The target is a DUF4248 domain-containing protein from Parabacteroides, or possibly one domain of it.

Target sequence: MEQKAFVIRAYGVGELAGLYNPHLSHRGAVMQLRRWINHHGILKEKLAALGYHPGIRCFTPKQVACIVEHLGEP

Starting minibinder sequence: MSERERRLRELAERAIGLTGYFLILISRLPASEEQERFFKRFFRARRAFKEALRNGDVEEAERAYEEMVRVVEEVRRAQ

Structure prediction before any mutation:
Amino acid sequence: MEQKAFVIRAYGVGELAGLYNPHLSHRGAVMQLRRWINHHGILKEKLAALGYHPGIRCFTPKQVACIVEHLGEP
Amino acid sequence: MSERERRLRELAERAIGLTGYFLILISRLPASEEQERFFKRFFRARRAFKEALRNGDVEEAERAYEEMVRVVEEVRRAQ
Repeated sequence: MEQKAFVIRAYGVGELAGLYNPHLSHRGAVMQLRRWINHHGILKEKLAALGYHPGIRCFTPKQVACIVEHLGEP
Repeated sequence: MSERERRLRELAERAIGLTGYFLILISRLPASEEQERFFKRFFRARRAFKEALRNGDVEEAERAYEEMVRVVEEVRRAQ
């Protein structure tokens, strides 16, 4: 069995969301990732401090690392 | 469709509902280290479940799903 290593880098919001939910549509995956962030109080606060808001189109590497720290790798 | 494939599909459908239920329950807890621990446990198990589905591994999918259920039950009791 081969495991792909997840790389911390900038991701498009839809790009990262699709990794977390590969069987959902692009829009569905984005909506789910936003729900997860919104319902996770610590992650939401830390991401906001890193410049996150629901309207961003891309996550910075620091934001991606933060998401992975609190939700695990996709 | 084989019994294994049918079971994997059944588990996948249940996991979608369970994740939604988890989010409802967890949102009722205040932001805290406890909430963080529940999120980490749930999503770690969900990642293992997703990998098991991709690999067609029914036994691992069942194990991972059971851990997701245990987390949800613990969150419910913390209400």

Every structure and binding outcome here is a prediction, with no experimental measurement behind it.

## Mutant 1

Is the mutant carrying p.Glu36His and p.Arg46Ile a poorer binder than the reference, meaning the best design so far (for now, the starting minibinder)?

Yes, it is predicted to be poorer. The edits remove an acid and a base from the binder's second helix. Neither design settles reliably on the target, so contacts cannot explain the loss, and neither edit can be blamed alone.

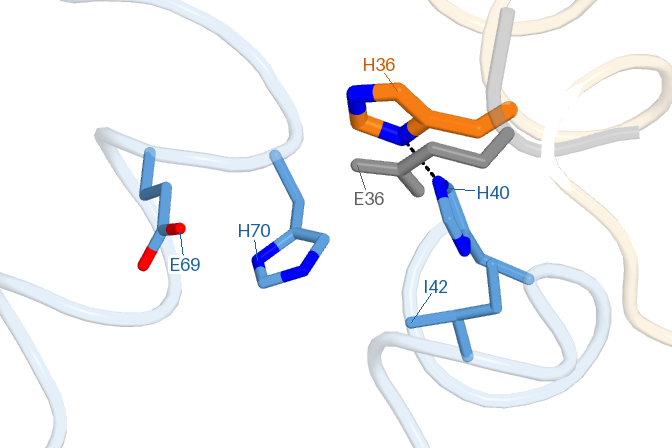
The p.Glu36His edit near target His40, Ile42, Glu69 and His70, with the old side chain gray, the new one orange and target residues blue. Only one of the repeated predictions is pictured each time, with dashes for its possible hydrogen bonds; some don't hold up in repeat predictions, and the text doesn't count them.

## Mutant 2

Is there any binding benefit from p.Ile16Glu?

None; it is a predicted liability. A hydrophobic side chain on the first helix becomes negatively charged. The binder's placement is uncertain before and after, leaving the cause open.

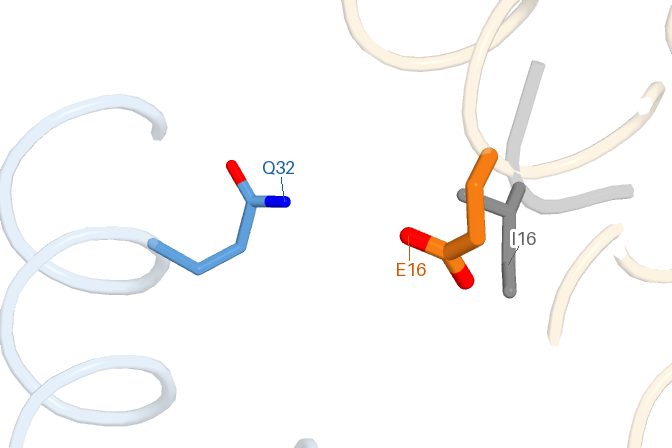
The p.Ile16Glu edit beside target Gln32.

## Mutant 3

How do p.Ala31Ser and p.Glu33Arg affect the thermodynamic favourability of binding?

It is predicted to go down. One edit adds a hydroxyl in the loop after the first helix, and the other reverses a charge early in the second. There are no dependable contacts to tell their effects apart.

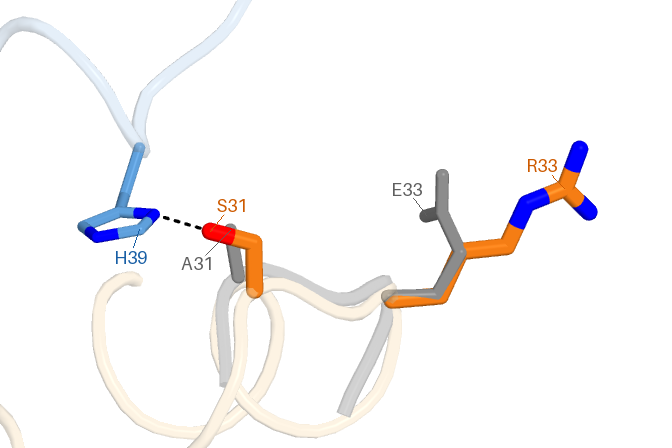
The p.Ala31Ser and p.Glu33Arg edits with target His39, the old binder laid onto the new pose.

## Mutant 4

True or false: with p.Arg47Lys, the binder no longer binds as well as the reference.

True, it is expected to bind less well. Lysine keeps the positive charge on the second helix but lacks arginine's broad guanidinium group. Docking remains too uncertain to show whether that is the reason.

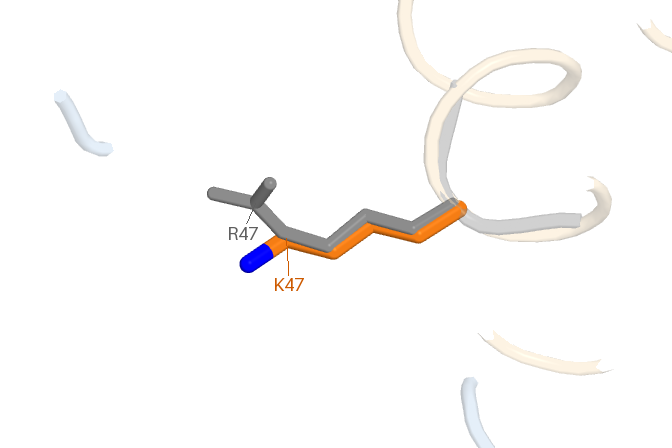
The p.Arg47Lys edit, with the old binder laid onto the new pose and no target residue close enough to draw.

## Mutant 5

Is the p.Phe43Tyr mutant a poorer binder than the reference?

Yes, its computed binding is poorer. The edit adds a hydroxyl to a ring on the second helix. Burying such a group without a partner can be costly, but neither model is reliable enough to confirm that here.

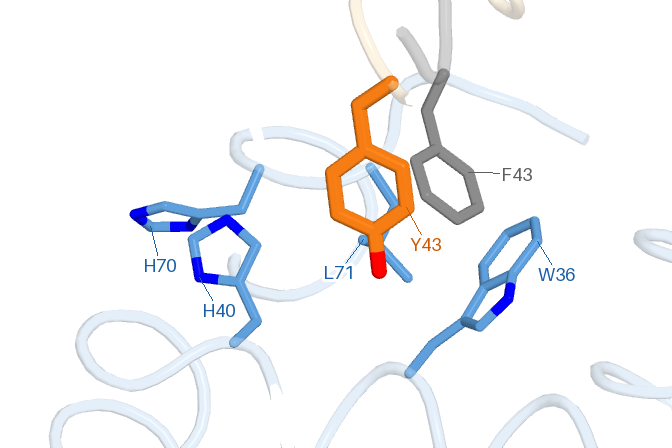
The p.Phe43Tyr edit among target Trp36, His40, His70 and Leu71.

## Mutant 6

Does p.Phe43Met bring any binding benefit?

No benefit and no harm are predicted, and the reference stays. Methionine gives up the ring but remains hydrophobic. Set beside the tyrosine result, this suggests that nonpolar character matters more than aromaticity here, though the binder still has no settled position.

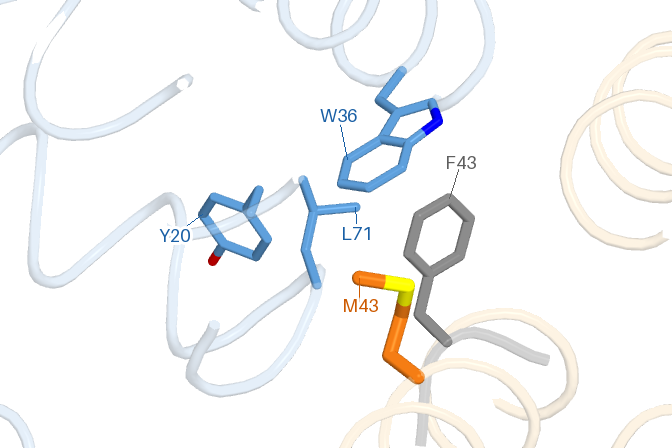
The p.Phe43Met edit near target Tyr20, Trp36 and Leu71.

## Mutant 7

How is the favourability of binding affected by p.Arg46Lys?

It goes down in the prediction. This second-helix position keeps its charge but loses some reach and hydrogen-bonding capacity. Charge alone seems insufficient, although no trustworthy contacts back that inference.

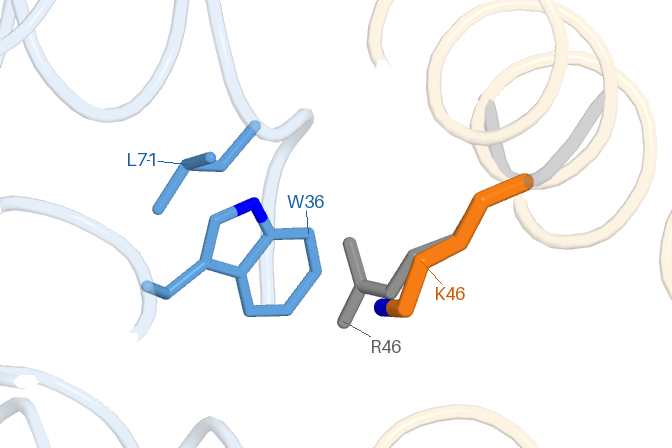
The p.Arg46Lys edit with target Trp36 and Leu71, the old binder laid onto the new pose.

## Mutant 8

True or false: p.Phe39Val leaves the binder unable to match the reference.

True, predicted binding is weaker. Valine offers less hydrophobic surface than phenylalanine and is less at home in a helix, such as the second helix where it sits. Either could matter, and the uncertain docking cannot decide between them.

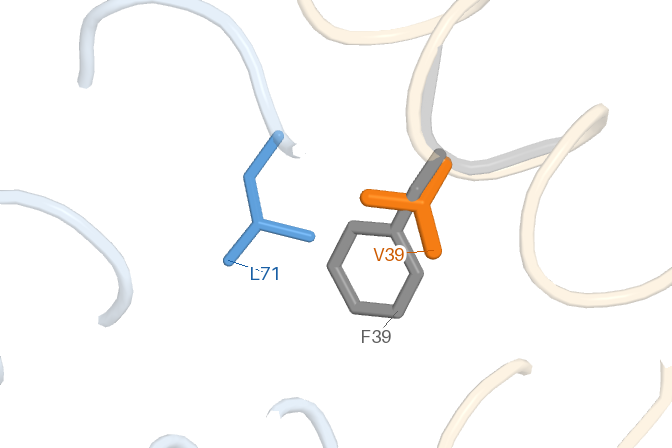
The p.Phe39Val edit with target Leu71, the old binder laid onto the new pose.

## Mutant 9

Is the mutant with p.Gly20Asn and p.Lys50Met a poorer binder than the reference?

No, it is predicted to be a better binder, and both edits are carried forward in the new reference. The binder now takes up a credible position on the target. Its Asn20, on the first helix, just grazes target Gln32 and Arg35, while its Met50, on the second, makes no lasting contact.

Such sparse contacts hardly explain the gain. Replacing a flexible glycine may steady the helix, but neither edit is tested alone.

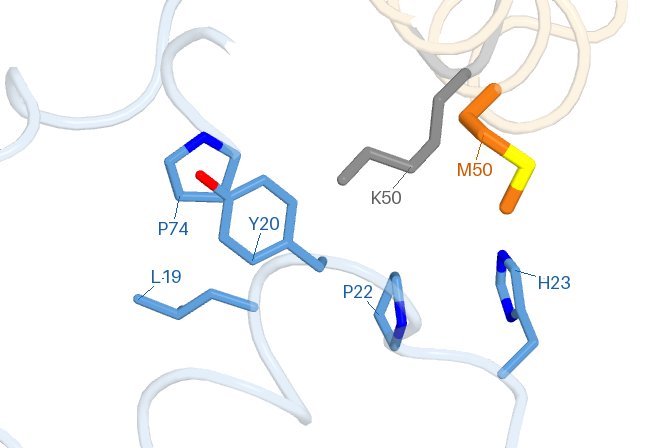
The p.Lys50Met edit near target Tyr20, Pro22, His23 and Pro74.

## Mutant 10

Is any binding benefit gained from p.Ile16His?

Yes, a large predicted benefit, and this mutant becomes the reference. Binder Ile16 has no consistent contact with the target, whereas His16 rests against target Leu24 and Gln32. Elsewhere, binder Glu36 loses its contact with target Ile42.

A flat, partly polar ring plausibly suits a patch made of a leucine and an amide. Glutamate's poor showing here, on the starting design, suggests that polarity alone is not enough.

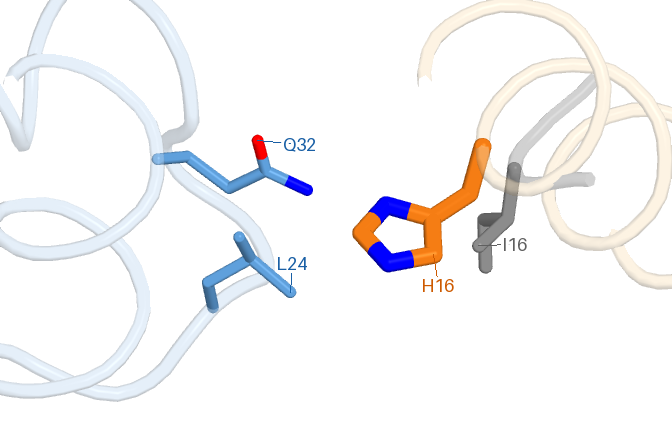
The p.Ile16His edit beside target Leu24 and Gln32.

## Mutant 11

What do p.Phe39Tyr and p.Arg46Tyr do to the favourability of binding?

It is computed to fall sharply. In the reference, binder Phe39 nestles against target His39, His40 and Leu71. Binder Arg46 hydrogen-bonds to target Asn21 and the backbone of target Tyr20, and lies against target Trp36. With both tyrosines in place, the binder no longer docks reliably.

The added hydroxyl may fit poorly at position 39, and tyrosine is unlikely to reproduce arginine's hydrogen bonds at 46. Either or both could be responsible.

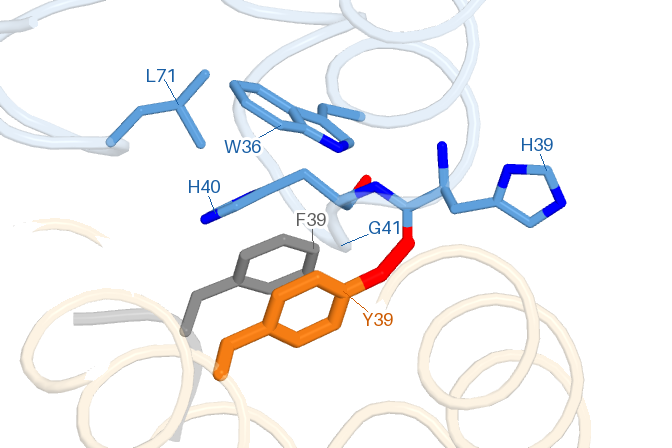
The p.Phe39Tyr edit among target Trp36, His39, His40 and Leu71.

## Mutant 12

True or false: with p.Phe39Met, the binder falls short of the reference.

True, it is predicted to bind far less well. This edit alone removes the ring that meets target His39, His40 and Leu71, and the binder's placement becomes uncertain. Since valine also fares worse, as does tyrosine in a paired edit, the site appears to need the size and flat, nonpolar shape of phenylalanine.

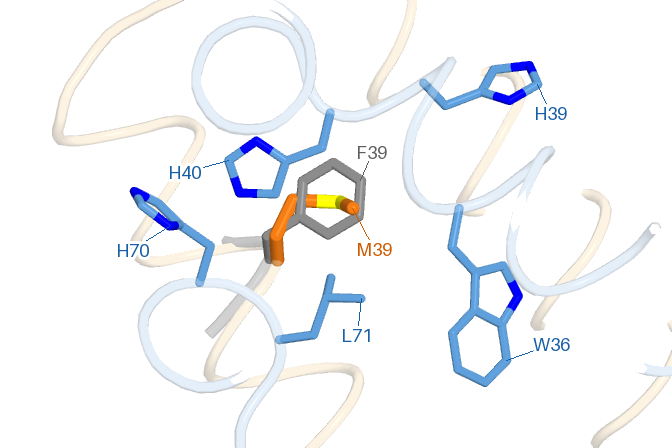
The p.Phe39Met edit among target Trp36, His39, His40, His70 and Leu71.

## Mutant 13

Is the p.Glu36Asp mutant a poorer binder than the reference?

No, it is predicted to be a far better binder, and it becomes the reference. Both acids hydrogen-bond to target His40 and His70, but Glu36 leans on His70 while Asp36 leans on His40. In addition, binder Gln35 gains a hydrogen bond to the backbone of target His39, and binder Lys40 comes to rest on target His70.

The shorter acid probably lets the second helix seat more snugly while still engaging both histidines.

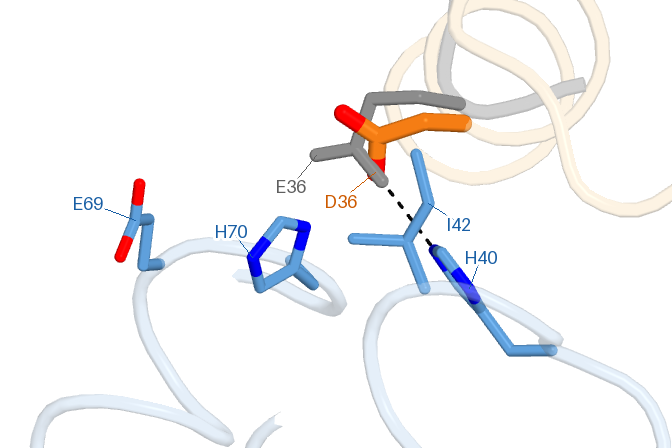
The p.Glu36Asp edit near target His40, Ile42, Glu69 and His70.

## Mutant 14

Is there any binding benefit from p.Leu23Gln together with p.Arg47Met?

None; the pair is a severe predicted liability. Binder Leu23, on the first helix, sits against target Arg35, Trp36 and His39. Gln23 keeps only Trp36 of these and adds a hydrogen bond to target Gln32, while binder Thr19 loses touch with that tryptophan. Binder Met47 lies along target Gly72, Glu73 and Pro74, but cannot form the salt bridge that Arg47 makes with Glu73.

The new contacts seem not to repay the lost hydrophobic fit and charge pairing, though each edit's share is unknown.

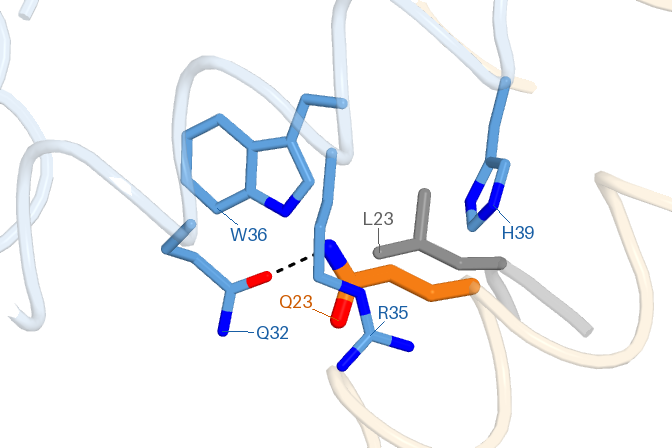
The p.Leu23Gln edit among target Gln32, Arg35, Trp36 and His39.

## Mutant 15

How does p.Arg47Tyr affect the favourability of binding?

It drops steeply in the prediction. Binder Arg47 lies against target Glu73 and forms a salt bridge with it. Tyr47 instead touches target Ile42, and the binder as a whole docks differently. A bulky ring may be a poor substitute for a flexible polar chain beside this acidic loop residue.

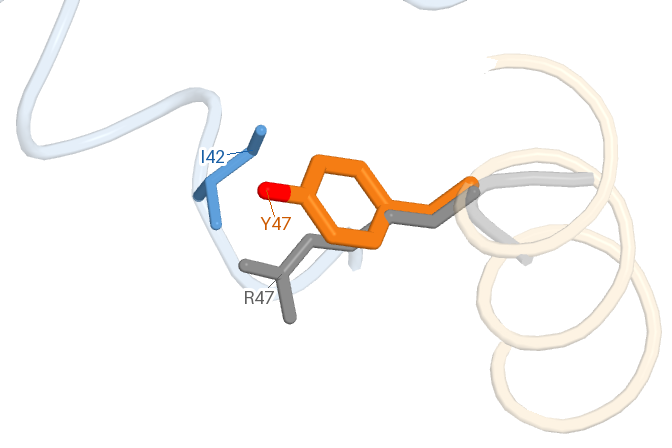
The p.Arg47Tyr edit with target Ile42, the old binder laid onto the new pose.

## Mutant 16

True or false: with p.Ala31Asn and p.Arg47Gln, the binder no longer binds as well as the reference.

False; it is predicted to bind about as well, and neither edit is kept. Binder Ala31 touches target Gly41, a contact that Asn31 does not maintain. Binder Gln47 trades the salt bridge for a hydrogen bond to the backbone of target Glu73, and binder Ser32 and Asp36 both pick up contact with target Ile42.

The salt bridge therefore looks replaceable, at least in this combination, where gains may offset losses.

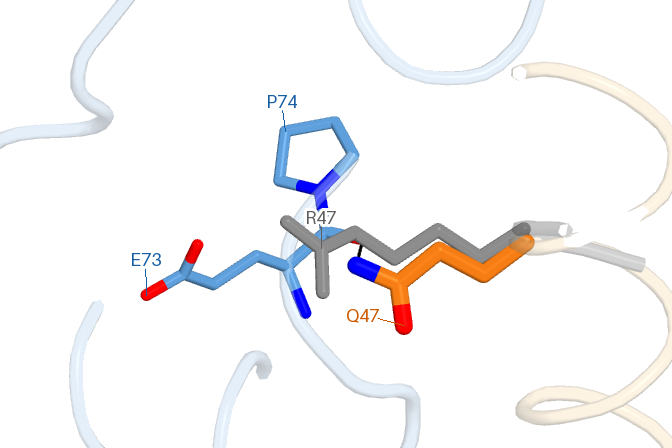
The p.Arg47Gln edit beside target Glu73 and Pro74.

## What the predictions favor

The best design overall is mutant 13, which carries p.Ile16His, p.Gly20Asn, p.Glu36Asp and p.Lys50Met. It is predicted to bind far better than the starting minibinder, with a confidently modelled interface.

Final sequence: MSERERRLRELAERAHGLTNYFLILISRLPASEEQDRFFKRFFRARRAFMEALRNGDVEEAERAYEEMVRVVEEVRRAQ

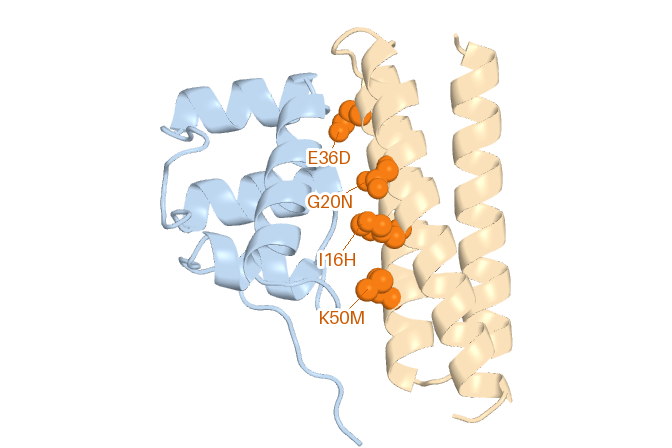
The whole final complex, with the target pale blue, the binder pale orange and side chains that differ from the start as orange spheres.

The predictions favor a hydrophobic centre around target Trp36, His39 and Leu71, supplied by binder Leu23, Phe39 and Phe43, with Thr19 and Ser27 alongside. Position 39 has the clearest preference, for phenylalanine. Position 43 tolerates methionine, though only on the evidence of the uncertainly docked starting design.

Around that centre, they favor closely matched polar groups. Binder position 36 does best with a short acid engaging target His40 and His70, flanked by Gln35 and Lys40. Position 46 favors arginine, which reaches target Asn21 and the Tyr20 backbone. Position 47 suits arginine paired with target Glu73, or possibly glutamine bonded to its backbone.

At the edges, histidine at binder position 16 is favored against target Leu24. In the final model, binder Asn20 hydrogen-bonds to target Gln32 and binder Met50 rests on target Pro22, but these two are supported only as a pair.

The predictions argue against valine or methionine at binder position 39 and tyrosine at 47. On the weaker evidence of the starting design, they also disfavor glutamate at 16, tyrosine at 43 and lysine at 46 or 47. Glutamine at 23 and tyrosine at 39 or 46 deserve caution, although each appears only alongside another edit.